The target was a bacterial deacetylase of the PIG-L family. Its modelled site was a largely helical surface with an adjoining loop and a few strand residues.

Target sequence: MSTILVIAPHPDDETLGCGGTLLRHKDNGDDIHWLIVTEMTVEHGFTQERINNREKEINEVANLYGFDSVSKLGFPTARLDTVPVEKLVQQIGETIHRIRPDIIYLPYPGDIHSDHKFVFESGLSCTKWFRYSYIKRILVYETLSETEFGINPSNIKFTPNVYVDITRYLDQKIEIMKVFKSEMGEYPFPRSDQAIKALSAYRGATSGFPFAESFMLIKEVM

Starting nanobody, numbered sequentially rather than by an antibody scheme: QVQLVESGGGLVQPGGSLRLSCAASGFTFKDYRMYWVRQAPGKGPEWLSHMTGSSRSTKYTDSVKGRFTISRDNAKNTLYLQMNSLKPDDTAVYYCVAKYLSDPNENYWGQGTQVTVSS

This is the structural model for those sequences.
Amino acid sequence: MSTILVIAPHPDDETLGCGGTLLRHKDNGDDIHWLIVTEMTVEHGFTQERINNREKEINEVANLYGFDSVSKLGFPTARLDTVPVEKLVQQIGETIHRIRPDIIYLPYPGDIHSDHKFVFESGLSCTKWFRYSYIKRILVYETLSETEFGINPSNIKFTPNVYVDITRYLDQKIEIMKVFKSEMGEYPFPRSDQAIKALSAYRGATSGFPFAESFMLIKEVM
Amino acid sequence: QVQLVESGGGLVQPGGSLRLSCAASGFTFKDYRMYWVRQAPGKGPEWLSHMTGSSRSTKYTDSVKGRFTISRDNAKNTLYLQMNSLKPDDTAVYYCVAKYLSDPNENYWGQGTQVTVSS
């Protein structure tokens, strides 16, 4: 039995990158925890109605996965560049200390959305063995609609070395993603039923499964 | 008008069984994590068991694990506790509690049902 923390810049990133894997963890008797770093606010142009609907969506998704906890840091969405890095590191670190996960999932830092880079860097700062001795594995997930557009010629591409069979969980992943009503669109929109299935099939074909999710393993301590 | 109404309590002999029910109304039942909590005379509350709306997360405290089973029927807005192998130490008022998973300050309590385990 493992204690799992998925760190999501925004609600839905955890499902796009890890939805099948999170369901699989839960079926294996693991405890799963969700850290959401950003929120929508009226101050930054979101209606109260949209904010309220997102809160309901977060709760519904948490129940569908069976998340053992949900932590929300409340930083402004799409504006992590305006947040002092020490504040982001402190709050992520406090959450990690409270949960004491042995496995952490982080977003890929090369994703086109800048919030993913800041969350990755700050999350990784909270993984040194002498401060966070319980962390045994650190994995990085790809995010459909973010990773494939985040091409920087000077960076290494998302190059997965861990593949998780999600064949039994793909349908549930898609149904959970549909709870985030405003995030899904019709193909060829990248967050679509067809695109989610296609990515999973591609990763499956790479790894000998009908459908898979893939990750970059950054560090493992055995 | 949020209501949680427990029923199914009563007097039972040691080794016996009871099934508690908690009927919920006035909120979207499937969105709430549901708990059973008991309070014996002169003691603080003991959080016995809980489950999420999806039933993917089900937990028990050690004192009841293997003897009690939590379940829910989201179509009937009802939470259940099957209590087997009852002991005198299980004598308490049993409460149903609903908590919103993403906002722990939003919670509701039932009025409780008395369970007495005695010869």

All structures and outcomes here are computed predictions, plausible but untested by experiment. Initially, the binder's CDR1 and CDR3 met the target helix bearing Asn59 and Asn63, while CDR2 lay against the loop from Gly66 to Asp68.

The first variant, D103N in CDR3, was predicted to improve binding. Binder Asp103 had no stable contact, and the asparagine only grazed target Glu55. Removing a negative charge near that glutamate probably eased repulsion, and the variant became the current lead.

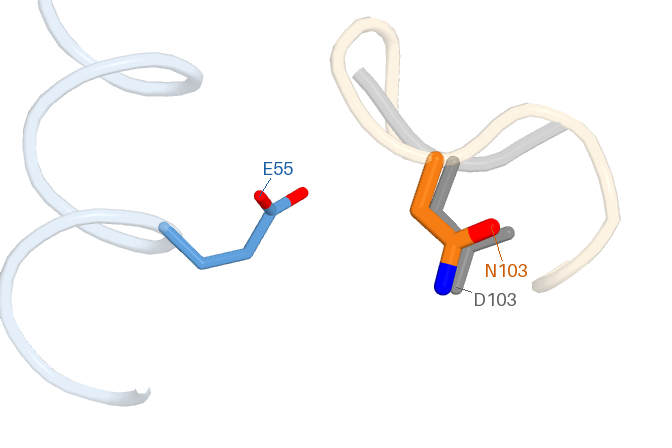
D103N is shown beside target Glu55, with the old side chain gray, the new one orange and the target blue. The close-ups each come from a single predicted structure, whose polar contacts are dashed; the text counts only contacts that most of the models share.

S57Y in CDR2 was predicted to strengthen binding and was kept. The serine had rested on target Gly66 and hydrogen-bonded to Asp68. Tyrosine gave up that bond but spread across target Lys26, Tyr65 and Gly66, while binder Asn103 gained a hydrogen bond to target Glu55. The broader packing plausibly outweighed the contacts lost here and at binder Arg33 and Ser54.

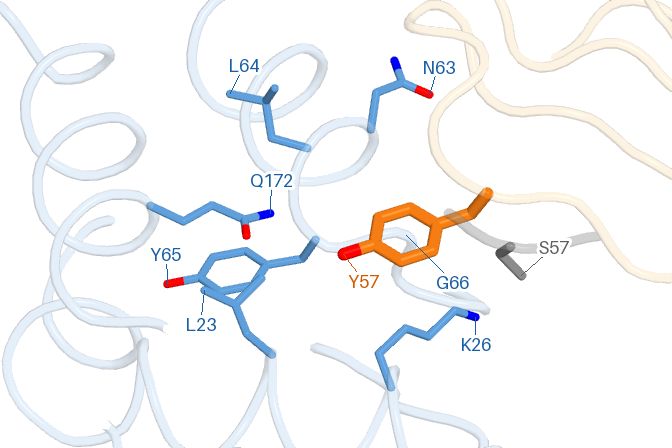
S57Y is shown with target Lys26, Tyr65 and Gly66.

S102Y in CDR3 scored below the current lead and was dropped. The serine had sat against target Glu55, Ile58 and Asn59, bonding to the Glu55 backbone and, through its own backbone, to Lys72. Tyrosine added packing on target Val70 and Lys72 and a backbone bond to Asn59, but both earlier bonds disappeared, as did the one from binder Asn103. The ring may have been too bulky to preserve the loop's fit.

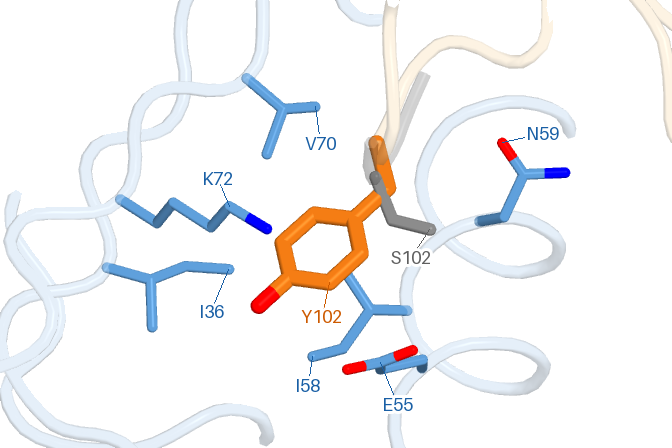
S102Y is shown among target Glu55, Ile58, Asn59, Val70 and Lys72.

L101V in CDR3 was predicted to be tolerated, with no clear gain, so leucine stayed. Both residues touched target Ala62 and made a backbone hydrogen bond to Asn59, suggesting that a shorter aliphatic side chain could serve. Nearby, binder Ser102 and Asn103 lost their bonds to target Glu55, while Ser102 gained one to Asn59.

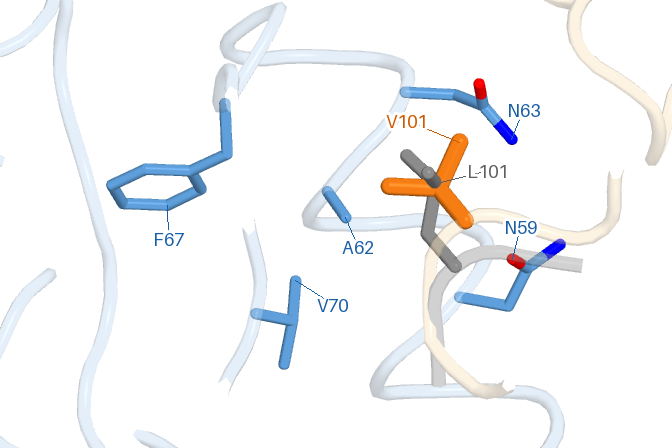
L101V is shown with target Asn59, Ala62 and Val70.

R56Y in CDR2 was predicted to weaken binding and was set aside. Arginine had brushed target Leu64 and Gln172, whereas tyrosine found no lasting partner. Such light contacts hardly explained the result, although the bond from binder Asn103 to target Glu55 also vanished.

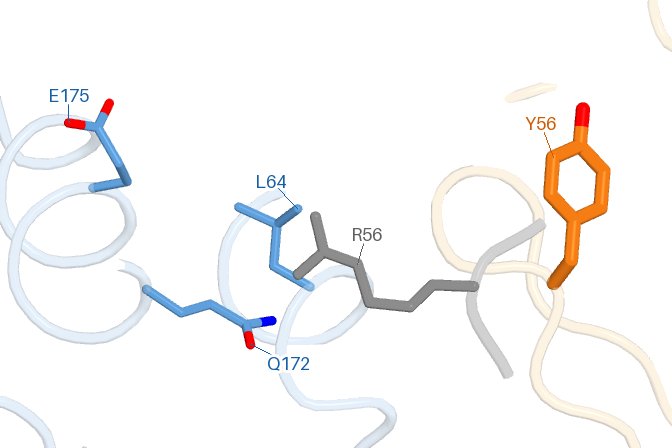
R56Y is shown near target Leu64, Gln172 and Glu175.

A variant combining R33Y, Y57W and S102H, one change in each CDR, was predicted to impair binding and was discarded. Tyr33 bonded to the target backbone at Phe67, as arginine had, and also at Ala62. Trp57 kept the tyrosine's packing and added a bond to the backbone of target Leu64. His102 reached target Val70 but lacked the serine's backbone bond to Lys72. Meanwhile, binder Asp31 lost its bond to target Asn63, and binder Leu101 lost its hold on Asn59 and Ala62. The new rings may have unseated these neighbours, but no single change could be blamed.

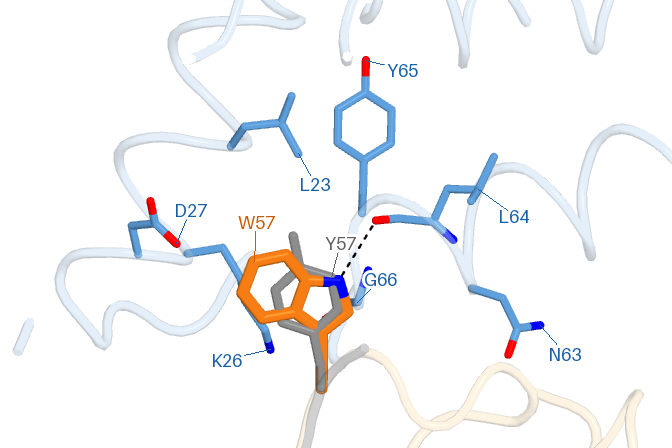
Y57W is shown with target Lys26, Leu64, Tyr65 and Gly66.

Y57V scored about level with the current lead, which kept its tyrosine. Valine only skimmed target Lys26 and Gly66 and no longer met Tyr65. New contacts from binder Arg33 and Thr52 to target Asn63 may have compensated, although binder Asp31 lost its bond there.

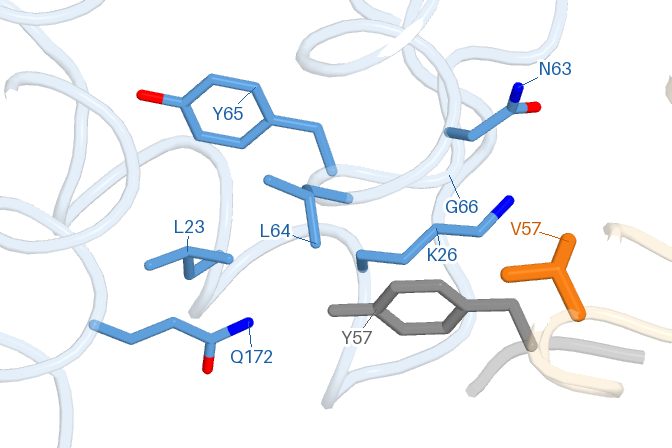
Y57V is shown with target Lys26, Asn63, Tyr65 and Gly66.

R33Q in CDR1 was predicted to boost binding and was carried forward. Arginine had hydrogen-bonded to the backbone of target Phe67, while glutamine made only glancing contact with Asn63 and Phe67. Binder Leu101 gained packing against target Val70, but the contacts offered no clear explanation.

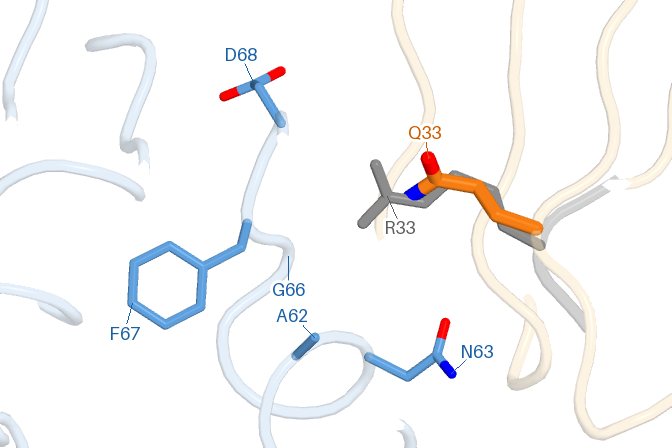
R33Q is shown beside target Asn63, Phe67 and Asp68.

Together, D31E in CDR1 and S102A and E106K in CDR3 were predicted to be advantageous, and all three entered the current lead. Binder Glu31 preserved the backbone bonds to target Asn59 and Asn63. Ala102 lost the serine's bond to target Glu55 but kept its packing, and its backbone bonded to Asn59 and Lys72. Where Glu106 had lacked a partner, Lys106 formed a salt bridge with target Glu55, which binder Tyr100 now also touched. Charge pairing was a plausible contributor, though none of these changes was tested alone.

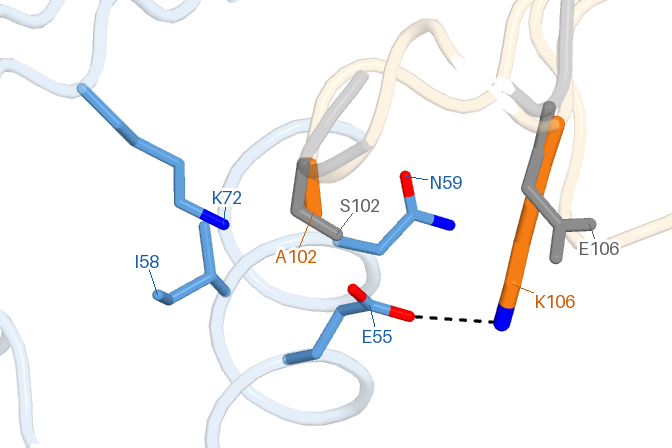
S102A and E106K are shown with target Glu55, Ile58, Asn59 and Lys72.

Y57A was predicted to diminish binding and was not kept. A methyl group was apparently too short to replace the ring against target Lys26, Tyr65 and Gly66. Hydrogen bonds from binder Gly53 to target Asn63 and from binder Arg56 to target Gln172 also went, suggesting a looser CDR2.

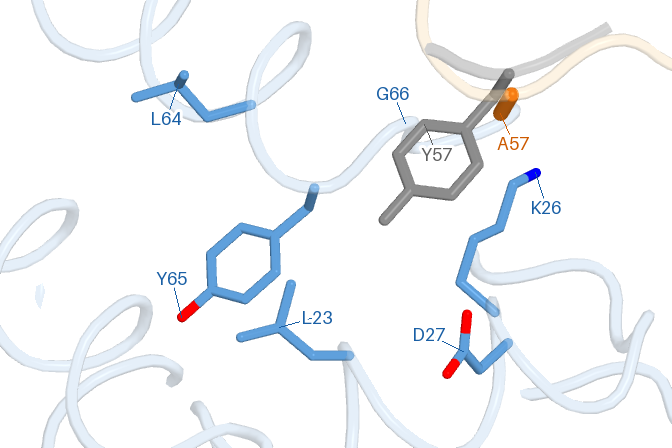
Y57A is shown facing target Lys26, Tyr65 and Gly66.

The combination of S55E, Y57S and N103D scored far below the current lead and was rejected. Binder position 55, in CDR2, made no consistent contact as either residue. Ser57 traded the ring's packing for a hydrogen bond to target Lys26, and binder Gln33 and Arg56 lost their bonds. Asp103 put a negative charge beside target Glu55, where asparagine had hydrogen-bonded. Repulsion and lost packing probably both mattered, in unknown proportions.

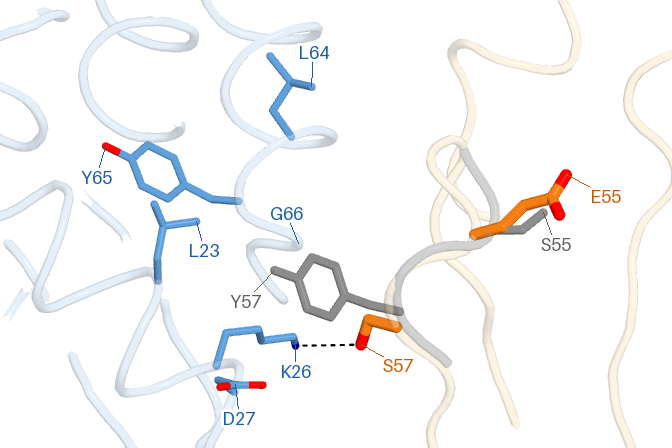
Y57S and S55E are shown with target Lys26, Asp27, Tyr65 and Gly66.

Y32D and Y35F in CDR1, made with L101I, were predicted to be severely damaging, and the current lead stood. Binder Tyr32 and Tyr35 had lightly touched target Asn63 and Asp68, respectively, while Leu101 had nestled against Ala62 and Val70. The variant could not be placed reliably on the target, so its contacts and the cause of the decline remained unknown.

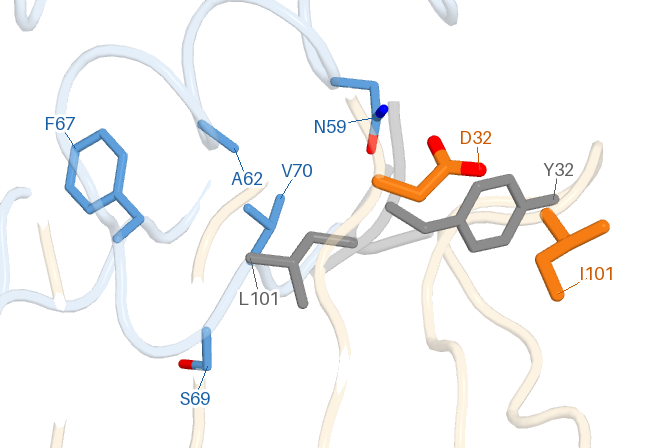
L101I and Y32D are overlaid on the earlier design's pose, near target Asn59, Ala62 and Val70.

A102D was predicted to weaken binding greatly, so alanine remained. Aspartate retained the packing and formed a salt bridge with target Lys72, but it sat close to target Glu55 and lost the backbone bond to Asn59. Repulsion between the two carboxylates likely cost more than the bridge returned.

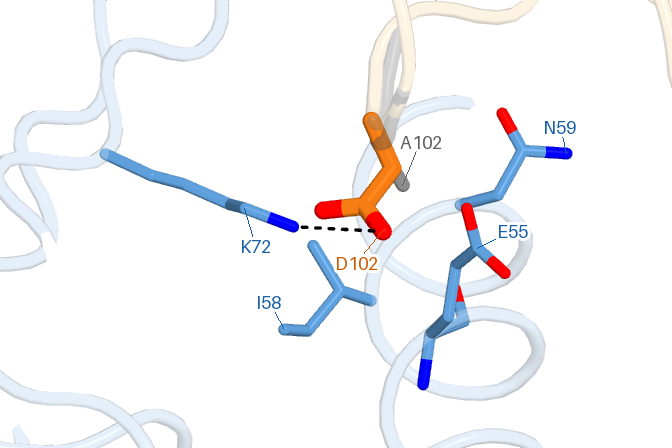
A102D is shown among target Glu55, Ile58, Asn59 and Lys72.

Y57S on its own was predicted to impair binding and was not adopted. Serine made only faint contact with target Lys26 and none with Tyr65 or Gly66. As with alanine, the side chain probably offered too little nonpolar surface.

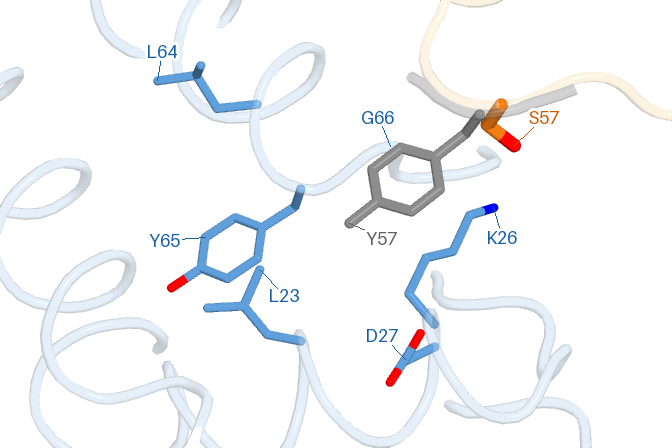
Y57S is shown beside target Lys26, Tyr65 and Gly66.

The best design overall carried D31E, R33Q, S57Y, S102A, D103N and E106K. It scored far above the starting nanobody, and its interface was modelled with confidence.

Final sequence: QVQLVESGGGLVQPGGSLRLSCAASGFTFKEYQMYWVRQAPGKGPEWLSHMTGSSRYTKYTDSVKGRFTISRDNAKNTLYLQMNSLKPDDTAVYYCVAKYLANPNKNYWGQGTQVTVSS

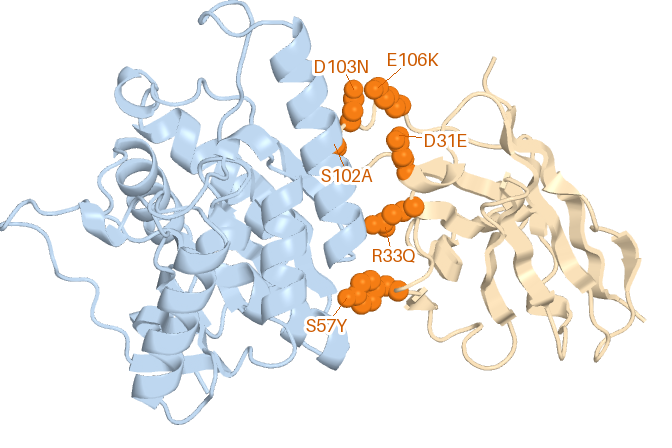
The whole final complex is shown with the target pale blue, the binder pale orange and the changed side chains as orange spheres.

The predictions favored a binder that held target Asn59, Asn63 and Lys72 through backbone hydrogen bonds from positions 31, 53, 101 and 102. Binder Gln33 added a bond to the backbone of target Phe67, and binder Lys59 a salt bridge to target Asp31. In CDR2, they favored arginine over tyrosine at 56, and tyrosine at 57 to cover target Lys26, Tyr65 and Gly66, with valine tolerated in an earlier lead. In CDR3, they favored leucine or valine at 101, a small uncharged residue at 102, and neutral or positive partners for target Glu55, namely Asn103 and possibly Lys106. They disfavored alanine or serine at 57, a bulky ring at 102 and, most consistently, aspartate at 102 or 103, close to the negative charge of target Glu55.